Scientist: The target is the thiamine biosynthesis protein ThiS from Saprospira grandis: MLQDSHTYAIKEPPKLLSSMPNAIQIFLNGQAMSCPQNYSLFQLLQQLKKENEGGLALALNQEVIPKALWANTFLKNQDQVLLITATQGG

The starting antibody Fv, numbered sequentially along each chain, is: VH: EVQLVESGGGLVQPGGSLRLSCAASGFTDNNPFMHWVRQSPGKGLEWVARISANNEYIRYADSVKGRFTISADTSKNTAYLQMNSLRAEDTAIYYCSRRDQQFPLVLAYWGQGTLVTVSS VL: DIQMTQSPILLSASVGDRVTITCRASQDVEFFLAWYQQRTNGSPRLLIYSSSNLASGVPSRFSGSRSGTDFTLTISSLQPEDIADYYCQQGFMFPYTFGAGTKVEIK

Predicted starting complex, target first:
């Protein structure tokens, strides 16, 4: 069984977000998206409506970020984020 | 088809230097992470270092920090491990390894290994 | 560093036997546990990733499971080509660490 690797696409951003000159580009499961400068991993999950979903892991630039650190881990331009779901036993 | 080929191993005296290469072919990922893992009879498998293709995200095992330098040349699809101030305990087969694009936190692909012997 | 304690060190079994190798992590590694096979003079070959997922091209007689920090590799019916060393590896935090290995042989 394959792990879900699809990115959760951000709808065309709200006018404010898309017009901010300090927006950064990140990659979520390989797909580019824009987000505000200094966004946390937790804020990214909130935007995706996944902050309360069990069985999730996040990796930032190929390093697992434990859930306790999501709110204090901040995204930088060109960061690679992997949203990983548990499939079985794991 | 993915292939990884290590080279540059050999016999060297303590305090000496070697540079290992890991040539990759068949990759479609534009920003792979490359790892070095070594294997010795005394310590078994030991992770050594990791680098992103853009040289931005680097990690070292404490046992090699300050002596080894990992680097990558995207134009040649090659990662390097510069090993300085070599010690007898650095004697090992050195493998390069890379993640599976489908599940990126797994060392799925391994080369054949290159032997480094540090001995007087 | 997360220590991976693997047992047994040596396993002798007959063709057709069910074989079980265990690996215990010294702290929580979530599901980030892989199993590798290494034949004599060969490189490590990925068997199981994320504790229980079978890697591509690996025979279905191999399986993995997790209970907390205890992980198990099972070969449901041992074959002669399964003579090898087997290693677990955690990928949860750097440095990645490996078990000391289990040598599997046919008696």
């Amino acid at each position: 069984m394959l792990q879900d690797s699809h990115t959760y696409a951000i709808k065309e951003p709200p006018k404010l977000l898309s017009s901010m000159p300090n927006a950064i580009q990140i990659f979520l499961n390989g797909q580019a998206m824009s987000c505000p400068q200094n966004y946390s991993l937790f804020q990214l999950l909130q935007q995706l409506k996944k902050e309360n979903e069990g069985g999730l892991a996040l990796a930032l630039n190929q390093e697992v970020i434990p859930k306790a650190l999501w709110a204090n881990t901040f995204l930088k331009n060109q960061d690679q984020v992997l949203l990983i779901t548990a499939t079985q036993g794991g | 088809e993915v292939q990884l080929v290590e080279s540059g191993g050999g016999l060297v005296q303590p305090g000496g230097s070697l540079r290992l290469s890991c040539a990759a072919s068949g990759f479609t990922d534009n920003n792979p992470f490359m790892h070095w893992v070594r294997q010795s009879p005394g310590k078994g498998l030991e992770w050594v270092a990791r680098i992103s293709a853009n040289n931005e995200y680097i990690r070292y095992a404490d046992s090699v920090k300050g002596r080894f330098t990992i680097s990558a040349d995207t134009s040649k699809n090659t990662a390097y491990l510069q090993m300085n101030s070599l010690r007898a305990e650095d004697t090992a087969i050195y493998y390069c390894s890379r993640r599976d694009q489908q599940f990126p936190l797994v060392l799925a692909y391994w080369g054949q290994g290159t032997l480094v012997t540090v001995s007087s | 560093d997360i220590q991976m304690t693997q047992s047994p060190i040596l396993l002798s079994a007959s063709v057709g036997d069910r074989v079980t190798i265990t690996c215990r992590a010294s702290q929580d590694v979530e599901f980030f546990l892989a199993w590798y096979q290494q034949r004599t003079n060969g490189s490590p070959r990925l068997l199981i990733y994320s504790s229980s997922n079978l890697a591509s091209g690996v025979p279905s007689r191999f399986s993995g499971s997790r209970s907390g920090t205890d992980f198990t590799l099972t070969i449901s019916s041992l074959q002669p080509e399964d003579i090898a060393d087997y290693y677990c590896q955690q990928g949860f935090m750097f440095p990645y660490t490996f078990g000391a290995g289990t040598k599997v042989e046919i008696k």

Colleague: All structures and effects on binding here are computed estimates, with no experimental test behind them.

Scientist: What does heavy-chain F33M do in CDR-H1?

Colleague: It is predicted to impair binding. The phenylalanine rests against target N61 and Q62, while methionine reaches only Q62. Heavy-chain L105 also loses target A59, although light-chain N53 gains a hydrogen bond to the backbone of target A86. A broad ring probably covers this loop better than a flexible chain. The starting design remains the template.

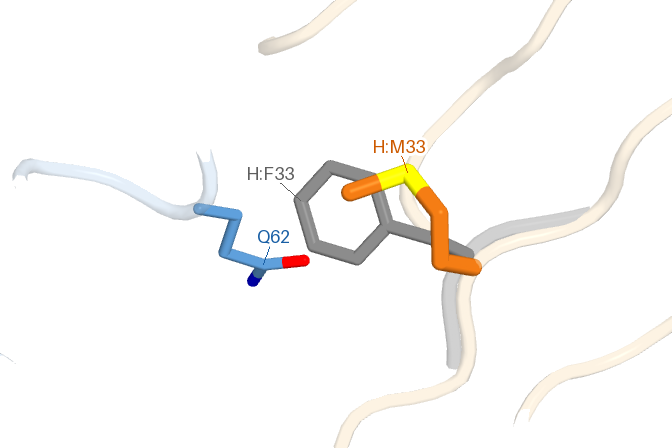
Heavy-chain F33M beside target Q62, with the old side chain gray, the new one orange and the target blue. In every panel, a dashed line is a polar contact in that particular model; some don't hold up in repeat predictions, and the text doesn't count them.

Scientist: And light-chain F92I, in CDR-L3?

Colleague: The calculation disfavors it. Both side chains contact target V64 and P66, but the pose shifts. Heavy-chain Y57 loses its hydrogen bond to target N61, and heavy-chain P104 and L105 lose target L82 and A59, respectively. New hydrogen bonds to the backbone of target Q62 and K67 apparently don't compensate.

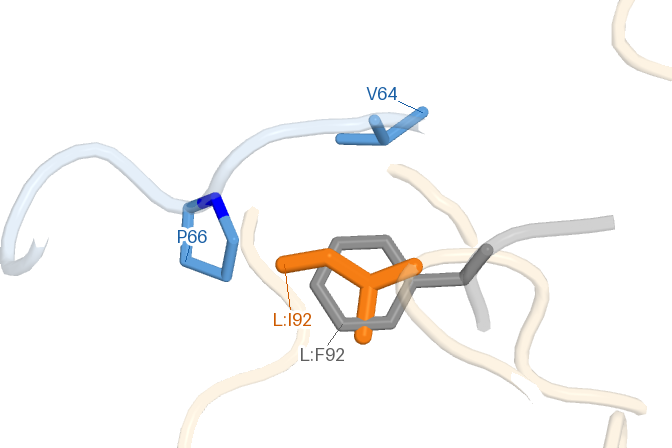
Light-chain F92I with target V64 and P66.

Scientist: Suppose light-chain F92I comes with heavy-chain Q102E in CDR-H3.

Colleague: That mutant is also predicted to impair binding. Q102 has no stable contact, and glutamate only grazes the target's N-terminus. The pose shifts again, breaking the hydrogen bond from heavy-chain Y57 to target N61 and taking heavy-chain L105 off target A59 and Q62. This resembles F92I alone, so the glutamate seems to offer no rescue.

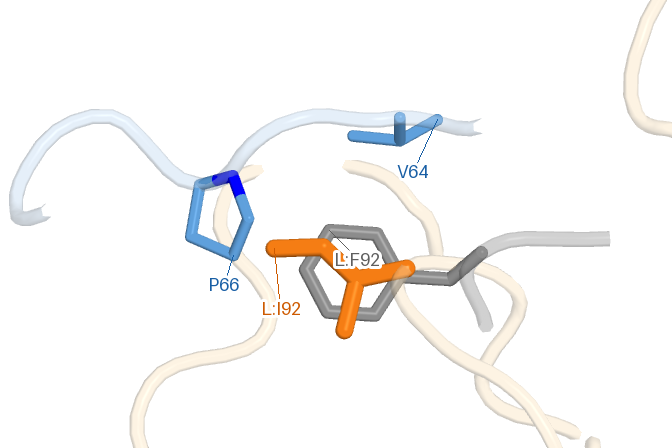
Light-chain F92I in this double mutant, with target V64 and P66.

Scientist: How about heavy-chain L105M with light-chain F92D?

Colleague: The pair is strongly disfavored by the calculation. In the template, L105 in CDR-H3 lies against target A59, Q62 and I84, and F92 covers target V64 and P66. The mutant has no reliable pose, so its contacts can't be read. Putting a charge against nonpolar residues could be costly, but the methionine may contribute too.

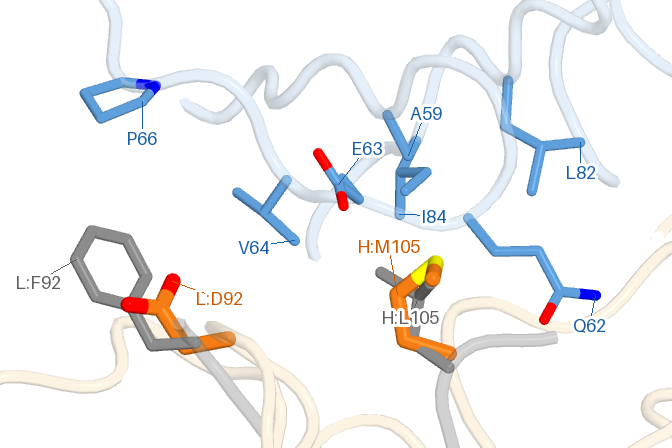
Heavy-chain L105M and light-chain F92D with target A59, Q62, E63, V64, P66, L82 and I84.

Scientist: What happens with heavy-chain N54D and light-chain F32I?

Colleague: Together they are predicted to improve binding, and this mutant becomes the template. Heavy-chain position 54, in CDR-H2, has no lasting contact either way. In CDR-L1, F32 presses against target A57, V64 and I84, whereas isoleucine just brushes A57 and V64. Meanwhile light-chain F31 gains target L56, and light-chain N53 forms hydrogen bonds to the backbone of target A86 and Q88. The smaller side chain may let its neighbors settle closer, though neither mutation can be credited alone.

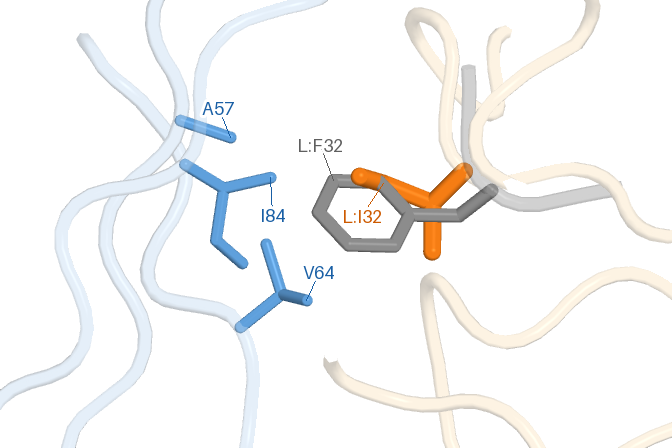
Light-chain F32I with target A57, V64 and I84.

Scientist: What about heavy-chain R99T in CDR-H3?

Colleague: The calculation favors it, so it joins the template. The arginine lies against target Q62 and hydrogen-bonds to it, while threonine hardly reaches it. Elsewhere, heavy-chain N31 gains target Q80 and heavy-chain R50 gains a hydrogen bond to the backbone of target N61, though light-chain F92 loses target P66. Perhaps accommodating a long, charged side chain here costs more than its hydrogen bond returns.

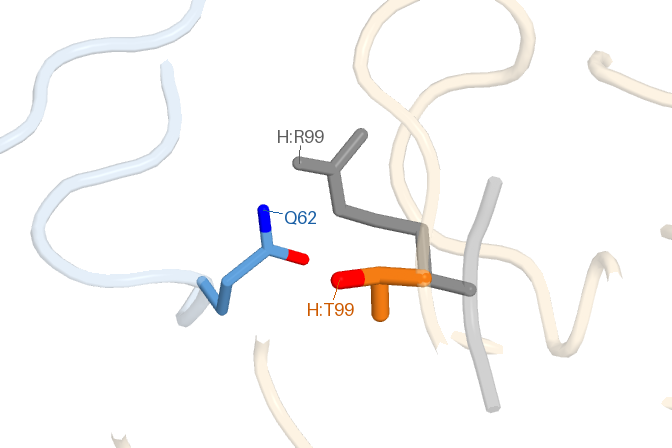
Heavy-chain R99T with target Q62.

Scientist: And heavy-chain Q101V together with light-chain G91S?

Colleague: Binding is predicted to improve, and both mutations enter the template. In CDR-H3, glutamine only skims target N29 and G30, whereas valine sits snugly against them. A compact, branched side chain plausibly suits the exposed backbone at that glycine. Light-chain position 91, in CDR-L3, has only marginal contact with target V64 before and after, and light-chain N53 now rests against target Q88. The contacts point toward the valine, but its effect isn't isolated.

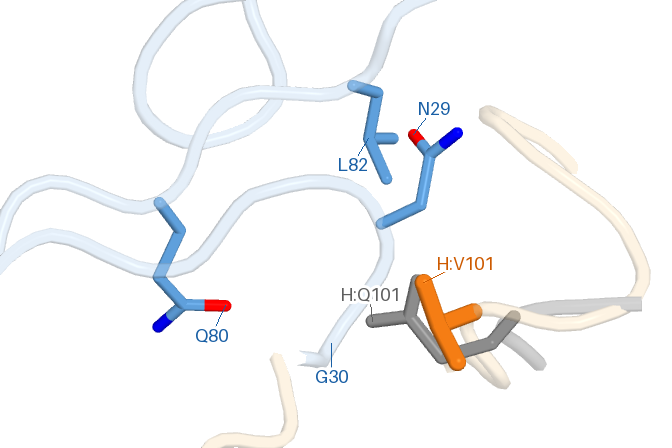
Heavy-chain Q101V with target N29, G30, Q80 and L82.

Scientist: How does heavy-chain N31Y with light-chain I32V fare?

Colleague: It is disfavored by the calculation. In CDR-H1, tyrosine contacts target Q80 just as asparagine does, so the larger ring finds no new partner. In CDR-L1, valine trades a faint touch on target A57 for firmer contact with V64. These contacts don't explain the decline or show which mutation causes it.

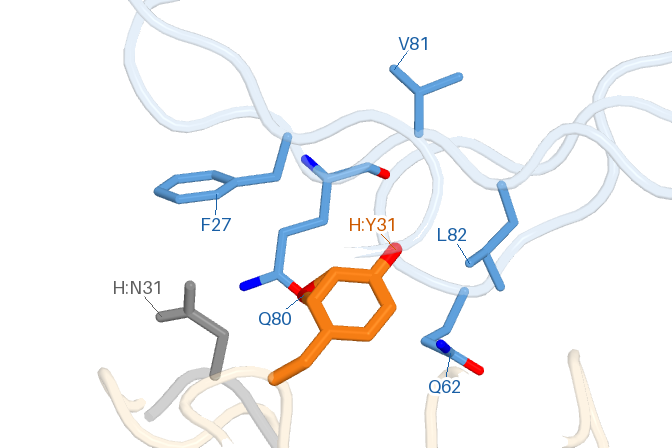
Heavy-chain N31Y with target F27, Q62, Q80, V81 and L82.

Scientist: What does heavy-chain P104S do in CDR-H3?

Colleague: It is predicted to impair binding. Proline sits against target I84, while serine only grazes Q62 and L82. Heavy-chain V101 loses target N29, light-chain N53 moves from target Q88 to T87, and light-chain I32 picks up target I84. Proline probably supplies both a nonpolar surface for this strand and stiffness for its own loop, and serine offers neither.

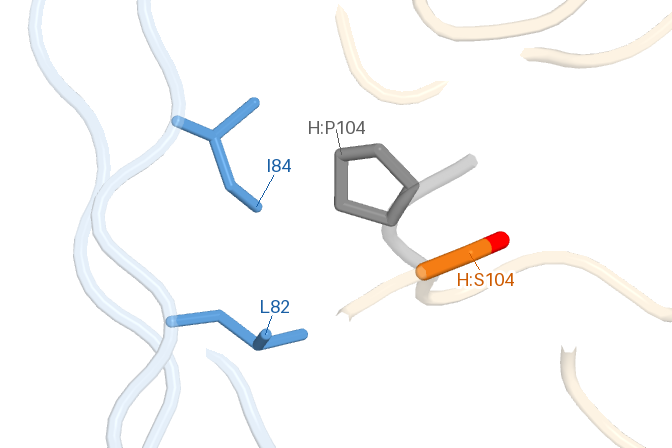
Heavy-chain P104S with target L82 and I84.

Scientist: And light-chain N53R combined with light-chain F92I?

Colleague: Predicted binding is essentially unchanged, so the template stays. In CDR-L2, arginine contacts target T87 in place of Q88, and isoleucine keeps the phenylalanine's contact with target V64. F92I is disfavored in the starting design, but F92 no longer reaches target P66 in this template, so the ring may matter less. The arginine could also be masking a cost.

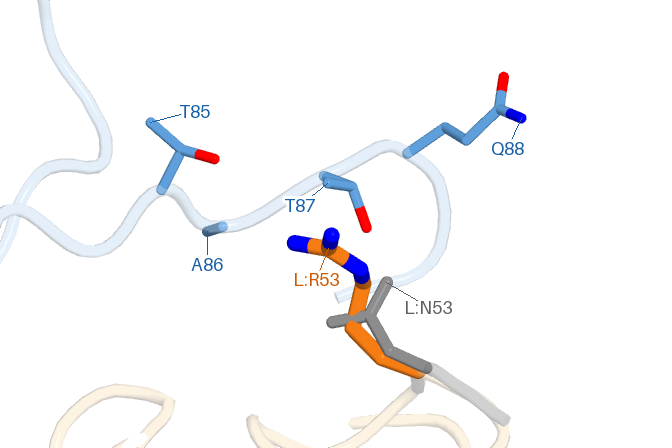
Light-chain N53R with target T85, A86, T87 and Q88.

Scientist: What about light-chain I32T?

Colleague: The calculation disfavors it. Isoleucine lightly touches target A57, and threonine lightly touches V64, so the contacts say little. A hydroxyl may be poorly suited to these nonpolar surroundings. The mutant containing light-chain I32V is disfavored too, which is compatible with a need for isoleucine's extra bulk.

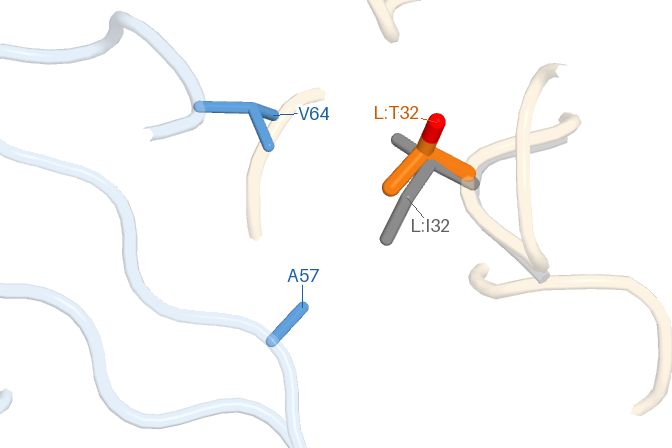
Light-chain I32T with target A57 and V64.

Scientist: And light-chain N53R by itself?

Colleague: The calculation is indifferent to it, and asparagine stays. Arginine gives up target Q88, lies against T87 and hydrogen-bonds to both the side chain and backbone of T85. Such bonds may merely replace bonds to water while restraining a flexible side chain. This also suggests that light-chain F92I is roughly neutral in the present template.

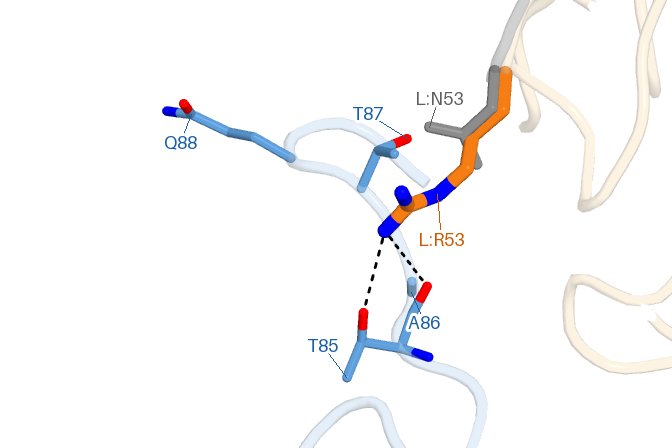
Light-chain N53R alone, with target T85, A86, T87 and Q88.

Scientist: What comes of heavy-chain Y57W with light-chain N53V?

Colleague: They are predicted to impair binding severely. In CDR-H2, tryptophan still lies against target N61 but lacks the tyrosine's hydrogen bond to it. Valine contacts target T87 instead of Q88, and light-chain I32 gains target V64. Since arginine makes a similar switch without penalty, I suspect the lost tyrosine hydroxyl, though a nonpolar residue at light-chain position 53 could hurt as well.

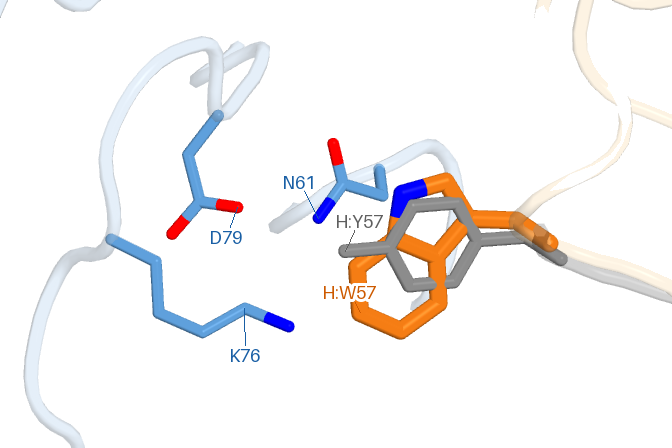
Heavy-chain Y57W with target N61, K76 and D79.

Scientist: How about heavy-chain F33N and L105H?

Colleague: The calculation strongly disfavors this mutant. Asparagine gains a hydrogen bond to target Q62 but loses the ring's contact with N61. Leucine spans target A59, Q62, L82 and I84, whereas histidine keeps only I84 and adds V64. The pose shifts, and heavy-chain N31, R50 and V101 lose contacts with target Q80, the N61 backbone and N29, respectively. Contacts gained by heavy-chain P104 and light-chain E30 apparently can't make up for turning these hydrophobic side chains polar.

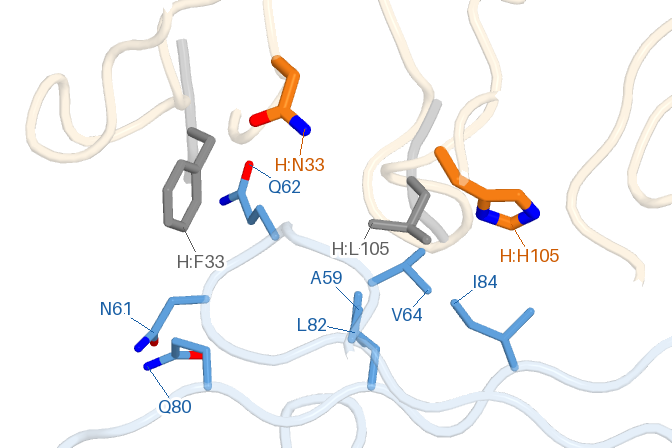
Heavy-chain L105H and F33N with target A59, N61, Q62, V64, Q80, L82 and I84.

Scientist: What does light-chain V29I do in CDR-L1?

Colleague: Predicted binding stays about level, and the template is kept. Neither residue makes a persistent contact with the target, so the extra carbon probably changes little at the interface.

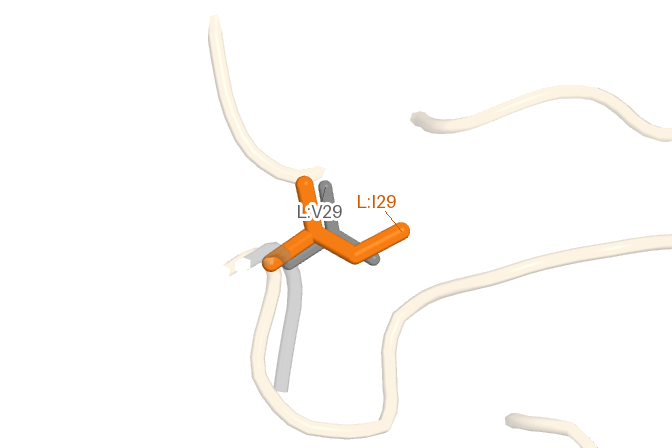
Light-chain V29I, with no target residue close enough to be drawn.

Scientist: And heavy-chain L105V with light-chain S50D?

Colleague: A large impairment of binding is predicted. Valine keeps target Q62 and adds V64, but loses A59, L82 and I84. In CDR-L2, serine skims target I84 and A86, and aspartate skims I84 and T85, bringing a charge near a hydrophobic strand. Heavy-chain N31 and V101 lose target Q80 and N29, despite some new packing elsewhere. Valine may be too short to fill leucine's place, although the aspartate could share the blame.

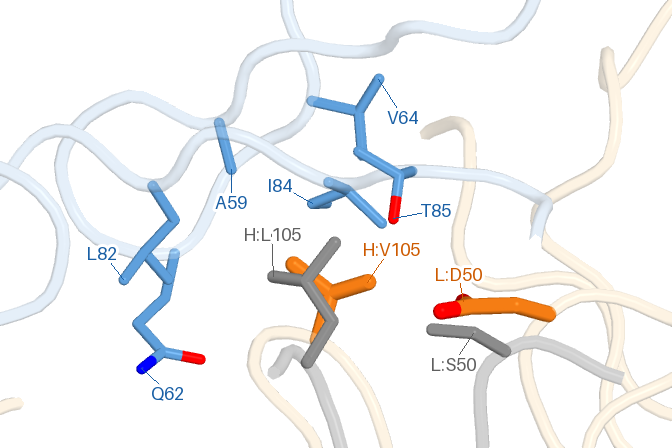
Heavy-chain L105V and light-chain S50D with target A59, Q62, V64, L82, I84 and T85.

Scientist: Which design comes out best overall?

Colleague: The template carrying heavy-chain N54D, R99T and Q101V with light-chain F32I and G91S. The calculation favors it strongly over the start, and its modeled interface is confident. Its sequence is: VH: EVQLVESGGGLVQPGGSLRLSCAASGFTDNNPFMHWVRQSPGKGLEWVARISADNEYIRYADSVKGRFTISADTSKNTAYLQMNSLRAEDTAIYYCSRTDVQFPLVLAYWGQGTLVTVSS VL: DIQMTQSPILLSASVGDRVTITCRASQDVEFILAWYQQRTNGSPRLLIYSSSNLASGVPSRFSGSRSGTDFTLTISSLQPEDIADYYCQQSFMFPYTFGAGTKVEIK

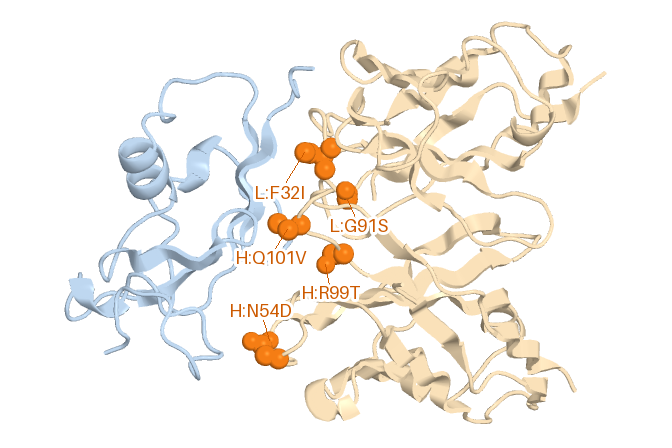
The final complex, with the target pale blue, the binder pale orange and the side chains that differ from the start as orange spheres.

Scientist: So what does this target want from a binder?

Colleague: The predictions favor nonpolar cover for the target strands bearing A57, A59, L82 and I84, supplied by heavy-chain P104 and L105 and light-chain F31. Every mutant that replaces L105 is strongly disfavored, though each carries a second mutation.

At the target loop from N61 to V64, they favor an aromatic ring at heavy-chain position 33 and a hydrogen-bonding tyrosine at 57. Heavy-chain R50 and R59 form salt bridges with target E63, and light-chain F94 and F92 rest against E63 and V64. The arginines and F94 are never varied, so their importance is inferred from contacts alone.

Around that core, the favored designs have compact side chains: threonine at heavy-chain 99, valine at heavy-chain 101 against target N29 and G30, and isoleucine at light-chain 32. Light-chain position 53 accepts asparagine or arginine. The predictions argue against putting polar or charged groups on the hydrophobic patch, shrinking light-chain 32 further, or giving up close packing for an extra hydrogen bond.